How does a binder grip a surface made mostly of small or polar side chains? Water already satisfies such groups, so a partner must replace the hydrogen bonds it displaces and find what nonpolar contact it can. That is the problem at this site on an HMA domain-containing protein from Cytophagales, and the binder is a nanobody. All structures and binding effects here are model predictions, and experiments might show something different.

Target sequence: METLNFKTNLRSSEAILAVTQPLNAIDHIDGWNVDTDHPDRLLTVQTTDNRIAEQVKQAVAQAGYTAELVQPDA

Starting nanobody: QLQLVESGGGLVQAGGSMRLSCAASGTASVIEMGWHRQAPGKQRELVAKIFGGSTDYDDSVKGRFTISRDNTKNTVYLQMNSLKVEDTAVYYCAAWASDGYNRKYWGQGTQVTVSS

This is the structural model for those sequences.
């Protein structure tokens, strides 16, 4: 089980509703949450396959919003 | 919190029919329900899912399996017709539900065995 974090512009309950079906359609996701109190509106995704980050970005884009993976970078 | 209880599995001859049921109970709001299966030595795979009024099926079961939901009971059914030996697997009920956090829940599984 791994956790991926995305910076998003998901600011409202309407935005979260719009991404719900696209996110639930991704295989290997076990859960997700958007912290709307966080300045970056962090989307946290629990996954068994950390290679699904592009699928998450695409699902959020399909709903008309944006997601950018938070990566540890040197 | 959500609990999923499957029923209806067992032994059936090829060409036969079987109906699986899965009842959801708990405090989380159910968004989507479905069935997955895991054959011996294989990964668990989606069979069918239902959300709202929409259904989705794996190609290998289209035309043979039908998923339906009783919205008043949070119960999902899988009607399996024209069963083949390759349908033999443990079938798991699955649901997406929310209580402020969106989570995928799994049942304990029920064995379906199709004999020739």

Numbering runs sequentially along each chain, with no antibody scheme. Every mutation is made in the working design, the best nanobody so far.

Q: The starting nanobody has no reliable placement on the target, so its contacts are unknown. What does glutamate in place of Tyr101, in CDR3, do?

A: Predicted binding is reduced, and the variant is not reliably placed either. A small charged group may be a poor substitute for a ring here. Tyr101 stays.

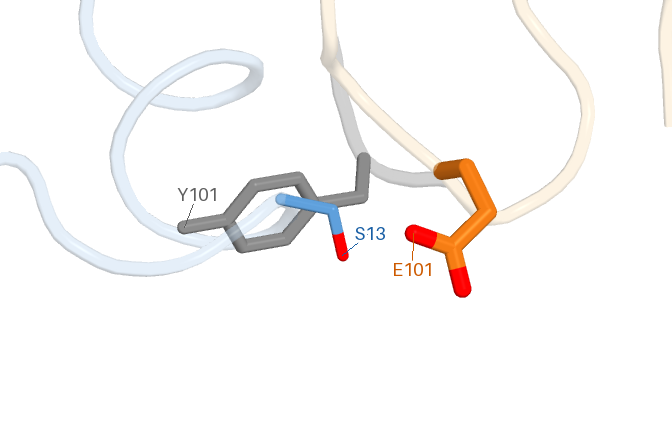
Glutamate (orange) in place of Tyr101 (gray), with target Ser13 (blue) and the old binder laid onto the new pose. Throughout, dashed lines are the polar contacts of just the one model drawn; the text goes by what most predictions agree on, which may be fewer bonds.

Q: Glu32, in CDR1, likewise has no known partner. How does tyrosine in place of Glu32 fare?

A: It reduces predicted binding and is dropped. The pose remains uncertain, so either the lost charge or the added bulk could be responsible.

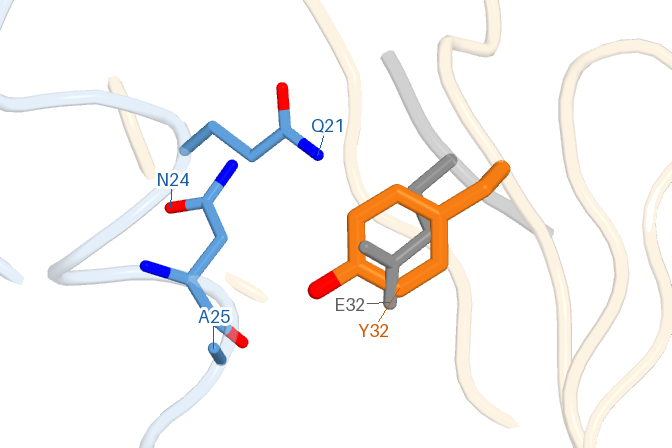
Tyrosine in place of Glu32, with target Gln21, Asn24 and Ala25.

Q: What about asparagine in place of Lys104, a CDR3 residue whose contacts are also undefined?

A: Predicted binding is reduced, so lysine remains. Asparagine is shorter and uncharged, but there is no dependable pose to show which difference matters.

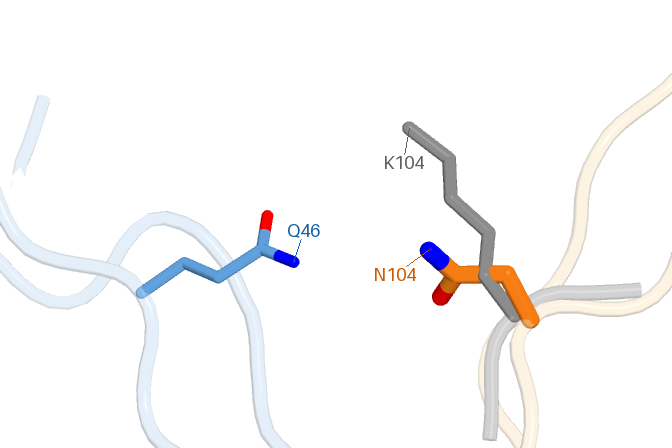
Asparagine in place of Lys104, with target Gln46 and the old binder laid onto the new pose.

Q: Phe51, in CDR2, has no assignable contacts. What follows from arginine in place of Phe51?

A: The result is reduced predicted binding, still without a settled pose. This position may prefer a nonpolar ring to a flexible cation, and Phe51 is retained.

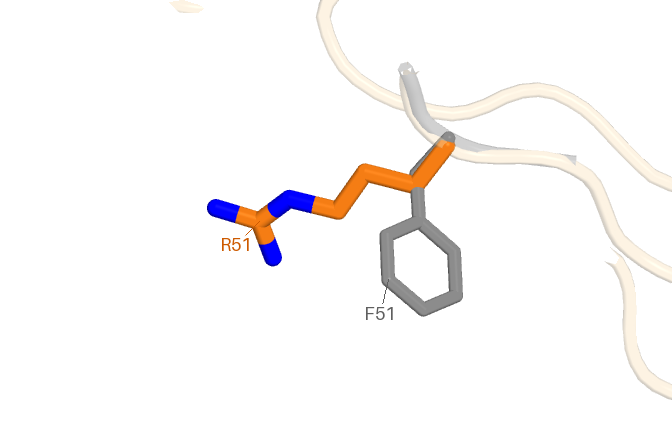
Arginine in place of Phe51, with no target residue near enough to draw.

Q: Back in CDR3, where the partners of Tyr101 are unknown, what does phenylalanine in place of Tyr101 do?

A: Predicted binding is greatly improved, and this becomes the working design. The nanobody now has a well-defined pose, with Phe101 lying against target strand residues Gly31, Trp32, Asn33 and Gln46. Glycine leaves a strand's backbone open to a flat ring. Since only a hydroxyl is removed, that group probably crowded the site or would have been buried without a partner.

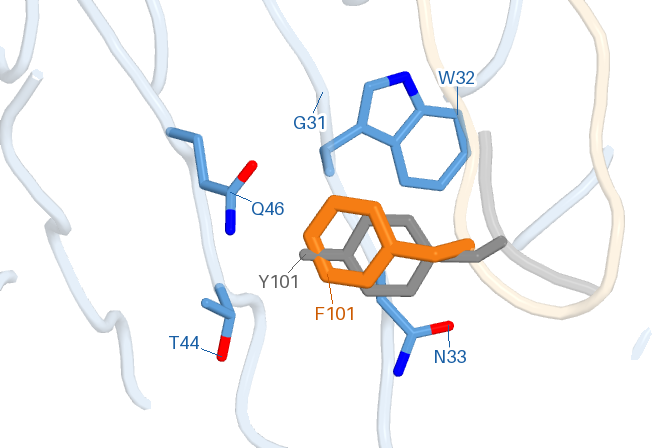
Phenylalanine in place of Tyr101, with target Gly31, Trp32, Asn33, Thr44 and Gln46.

Q: Arg103, in CDR3, only grazes target Asp30 and Gly31. What is the effect of lysine in place of Arg103?

A: Predicted binding is sharply reduced, and the pose becomes unreliable. The charge is conserved, which suggests that arginine's reach or its flat, hydrogen-bonding tip matters, though its faint contacts do not explain so large a loss. Arginine stays.

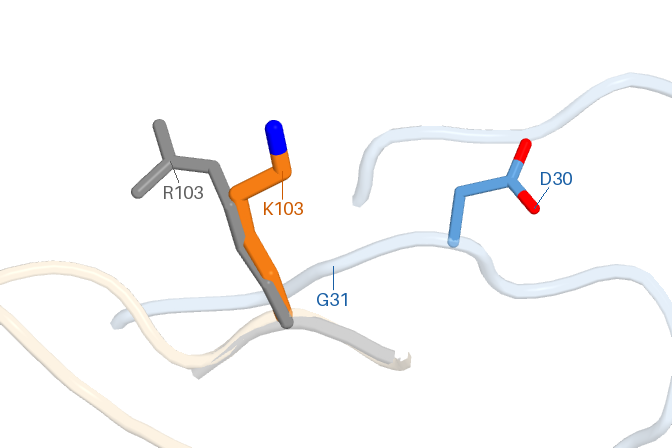
Lysine in place of Arg103, with target Asp30 and Gly31.

Q: Gly100, also in CDR3, brushes target Asn33. What happens with tyrosine in place of Gly100?

A: The mutation greatly reduces predicted binding and is discarded. No clear pose survives. The loop may need a backbone shape that glycine adopts easily, or may lack room for a ring.

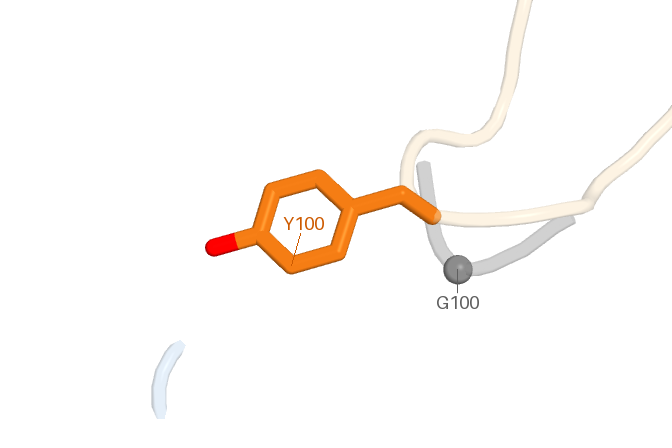
Tyrosine in place of Gly100, with no target residue near enough to draw.

Q: Asn102 of CDR3 rests against target Trp32 and hydrogen-bonds to its backbone through both main chain and side chain. How does glycine in place of Asn102 fare?

A: Predicted binding is greatly reduced, with no trustworthy pose. Glycine cannot make the side-chain bond, and its flexibility probably loosens the backbone pairing too. Asn102 is kept.

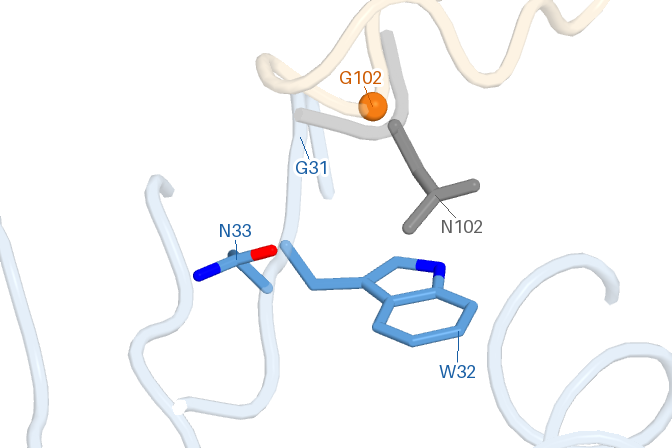
Glycine in place of Asn102, laid onto the earlier design's pose, with target Gly31, Trp32 and Asn33.

Q: Ile31, in CDR1, makes slight contact with Thr20 and Asn24 on the target's helix. What does tyrosine in place of Ile31 do?

A: It improves predicted binding and joins the working design. Tyr31 sits against target Thr20 and hydrogen-bonds to Asn24, while binder Trp96 loses a hydrogen bond to the Asn24 backbone. A ring probably reaches the helix better than branched isoleucine does.

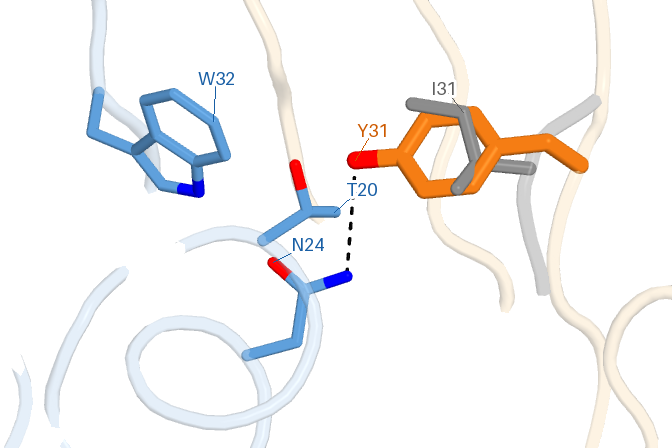
Tyrosine in place of Ile31, with target Thr20, Asn24 and Trp32.

Q: Trp96, in CDR3, lies across target Asn24, Ile29, Asp30, Gly31 and Trp32. What comes of asparagine in place of Trp96?

A: Predicted binding is heavily reduced, and the nanobody can no longer be placed with confidence. A small amide presumably cannot span helix and strand as the broad indole does. Tryptophan remains.

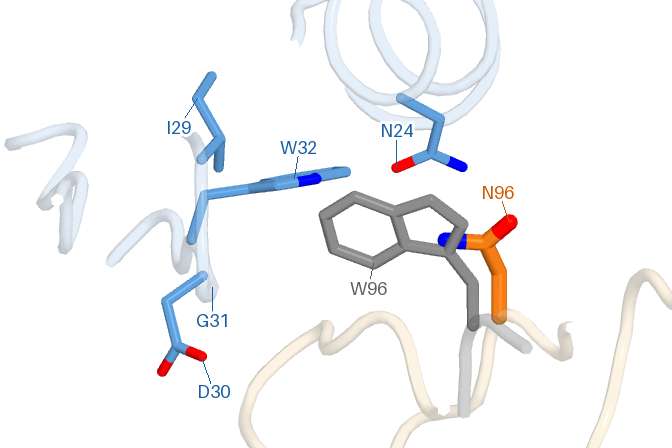
Asparagine in place of Trp96, with target Asn24 and Ile29 through Trp32.

Q: Binder Phe101 covers target Gly31, Trp32, Asn33 and Gln46. What about leucine in place of Phe101?

A: This variant has greatly reduced predicted binding and no dependable pose, so it is set aside. Leucine is nonpolar but branched, which suggests that the strand surface calls for flatness as well as hydrophobicity.

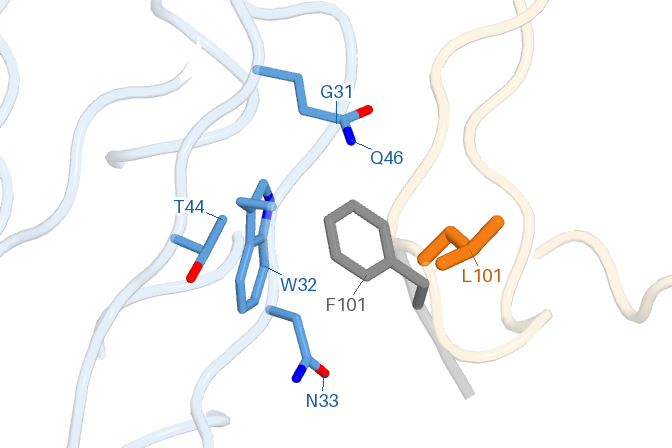
Leucine in place of Phe101, laid onto the earlier design's pose, with target Gly31 through Asn33, Thr44 and Gln46.

Q: Ser98, in CDR3, makes no lasting contact with the target. What is the effect of tyrosine in place of Ser98?

A: Predicted binding is improved, and the mutation is carried forward. Tyr98 just reaches target Asn33, while binder Tyr31 loses its hydrogen bond to target Asn24. These contacts do not explain the gain, though the ring might help steady the loop.

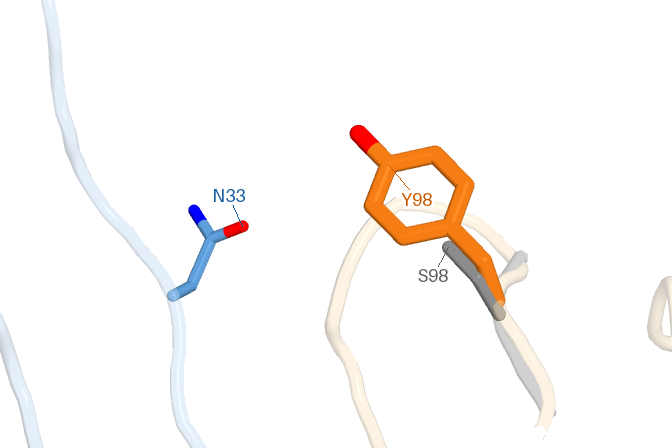
Tyrosine in place of Ser98, with target Asn33.

Q: Binder Trp96 still spans target Asn24 and Ile29 through Trp32. How does tyrosine in place of Trp96 fare?

A: Predicted binding is greatly reduced, so Trp96 stays. Tyr96 contacts target Asn24 and hydrogen-bonds to its backbone, but no longer covers Ile29 through Trp32. The new bond apparently cannot repay the loss of the larger ring's surface.

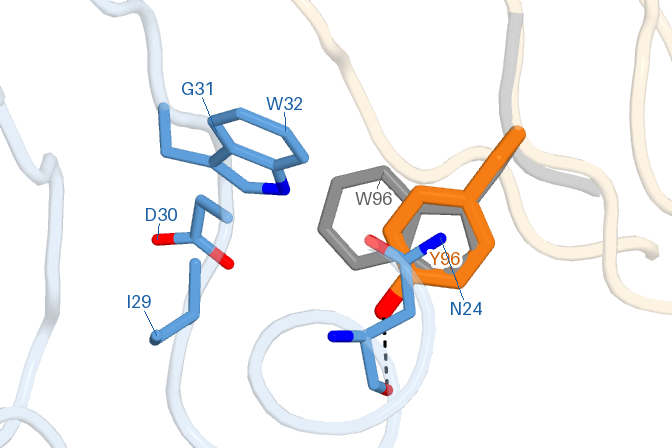
Tyrosine in place of Trp96, with target Asn24 and Ile29 through Trp32.

Q: In the current pose, binder Glu32 hydrogen-bonds to target Asn24. What happens with alanine in place of Glu32?

A: It sharply reduces predicted binding and is not kept. Ala32 has no stable contact. Elsewhere, binder Lys49 loses its hydrogen bond to target Gln21, and binder Phe51 and Trp96 lose their packing against target Thr20 and Gly31, respectively. Glutamate may therefore organize its neighbors as well as engage the helix.

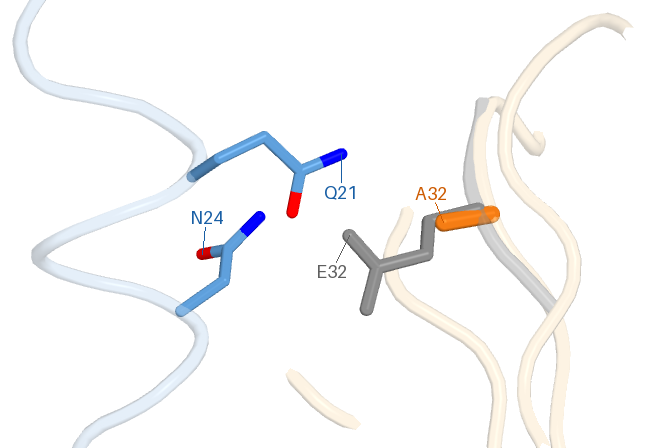
Alanine in place of Glu32, with target Gln21 and Asn24.

Q: Binder Lys104 hydrogen-bonds to the backbone of target Asp27 and pairs main chain to main chain with Asp30. What does arginine in place of Lys104 do?

A: Predicted binding is essentially unchanged, and the working design keeps lysine. Arg104 retains both bonds, adds others to the backbones of target Asn24 and Ile26, and leans on Asp27, while binder Phe51 loses its packing against target Thr20. The cost of stripping water from these polar groups may cancel the added bonds.

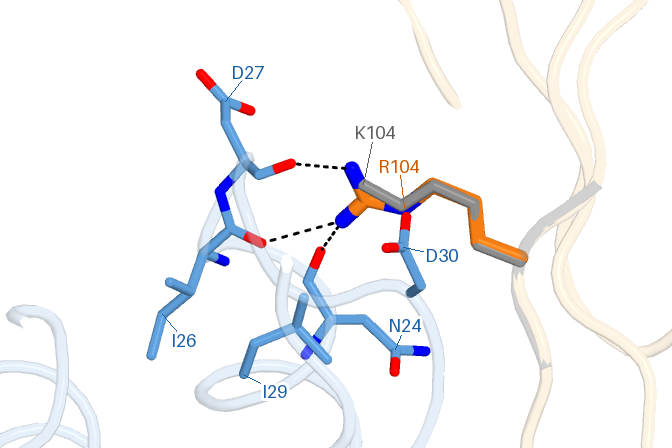
Arginine in place of Lys104, with target Asn24, Ile26, Asp27, Ile29 and Asp30.

Q: Binder Tyr31 now rests on target Thr20. What follows from histidine in place of Tyr31?

A: The mutation leaves predicted binding about the same, and tyrosine stays. His31 only skims target Thr20 and Asn24, and binder Phe51 no longer presses on Thr20. Either ring seems acceptable, so close packing at that threonine is probably dispensable.

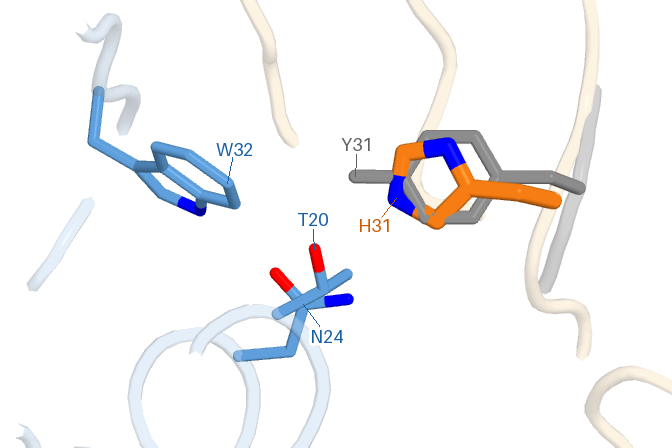
Histidine in place of Tyr31, with target Thr20, Asn24 and Trp32.

Q: Binder Phe101 currently contacts target Gly31, Trp32, Asn33, Thr44 and Gln46. What about serine in place of Phe101?

A: Predicted binding is greatly reduced, and phenylalanine is retained. Ser101 holds no steady contact, the nanobody shifts, and binder Lys49 loses its bond to target Gln21. The ring appears to anchor the orientation of the whole binder.

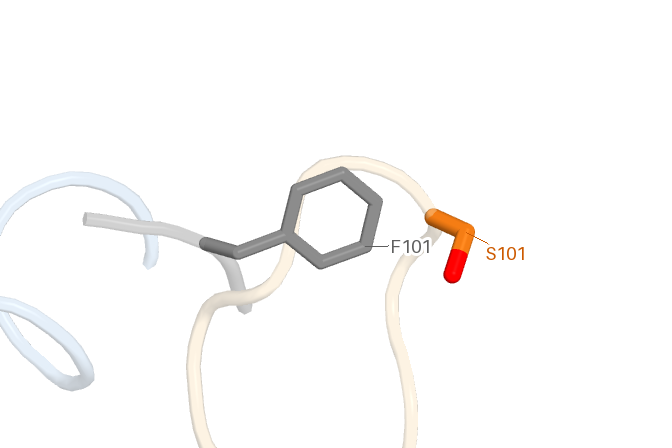
Serine in place of Phe101, with the old binder laid onto the new pose and no target residue near enough to draw.

Q: With binder Glu32 hydrogen-bonded to target Asn24, how does isoleucine in place of Glu32 fare?

A: Predicted binding is strongly reduced, so glutamate remains. Ile32 hardly meets Asn24, and binder Lys49 loses its bond to target Gln21, as Phe51 does its packing against target Thr20. Together with the alanine and tyrosine variants, this points to a need for the carboxylate rather than for bulk.

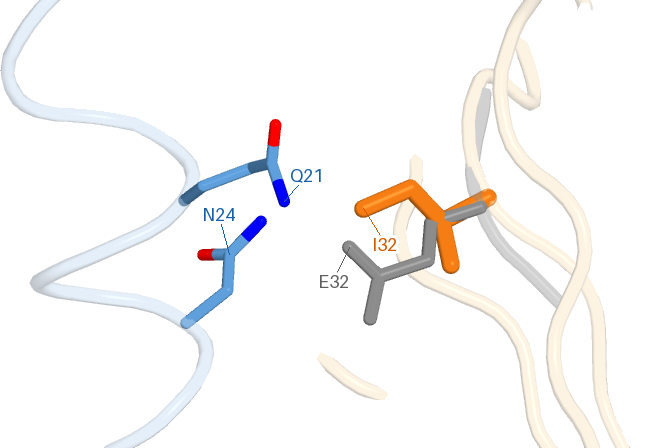
Isoleucine in place of Glu32, with target Gln21 and Asn24.

Q: Binder Tyr98 lightly touches target Asn33. What is the effect of leucine in place of Tyr98?

A: Leucine reduces predicted binding and is dropped. It makes no persistent target contact, and binder Phe51 loses its packing against target Thr20. Tyrosine outperforms both serine and leucine, hinting that its ring is useful, but the contacts leave the reason open.

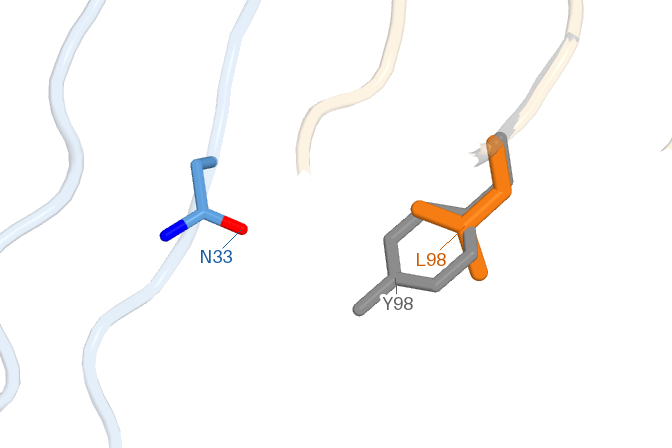
Leucine in place of Tyr98, with target Asn33.

The best design overall carries tyrosine in place of Ile31, tyrosine in place of Ser98 and phenylalanine in place of Tyr101. Its predicted binding is greatly improved over the start, and its interface is modelled with confidence.

Final nanobody: QLQLVESGGGLVQAGGSMRLSCAASGTASVYEMGWHRQAPGKQRELVAKIFGGSTDYDDSVKGRFTISRDNTKNTVYLQMNSLKVEDTAVYYCAAWAYDGFNRKYWGQGTQVTVSS

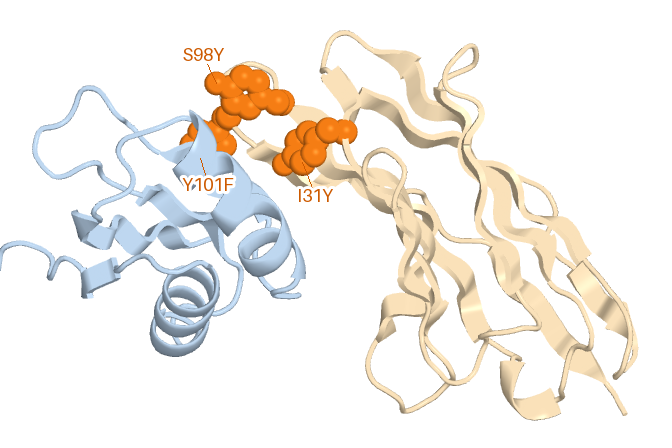
The whole final complex, with the target pale blue, the binder pale orange and the side chains that differ from the start as orange spheres.

The predictions favor a binder whose CDR3 lays two aromatic rings on this largely polar target. Trp96 bridges the target's helix and strand, and Phe101, flat and without a hydroxyl, covers the strands around target Gly31. Hydrogen bonds surround these rings: binder Asn102 pairs with the backbone of target Trp32, binder Arg103 bonds to target Gln46 in the final complex, and lysine or arginine at binder position 104 engages the backbones of target Asp27 and Asp30.

Along the helix, the predictions favor binder Glu32 bonded to target Asn24, with binder Lys49 and Phe51 meeting target Gln21. Smaller gains come from tyrosine or histidine at binder position 31 and tyrosine at 98. In the binder, the changes to avoid are shrinking either anchoring ring, adding polarity at 101, putting a bulky ring at Gly100, swapping Phe51 for arginine, and removing the polar side chains at 32 or 102. Even conservative mutations deserve caution, since tyrosine at 96, leucine at 101 and lysine at 103 each greatly reduce predicted binding.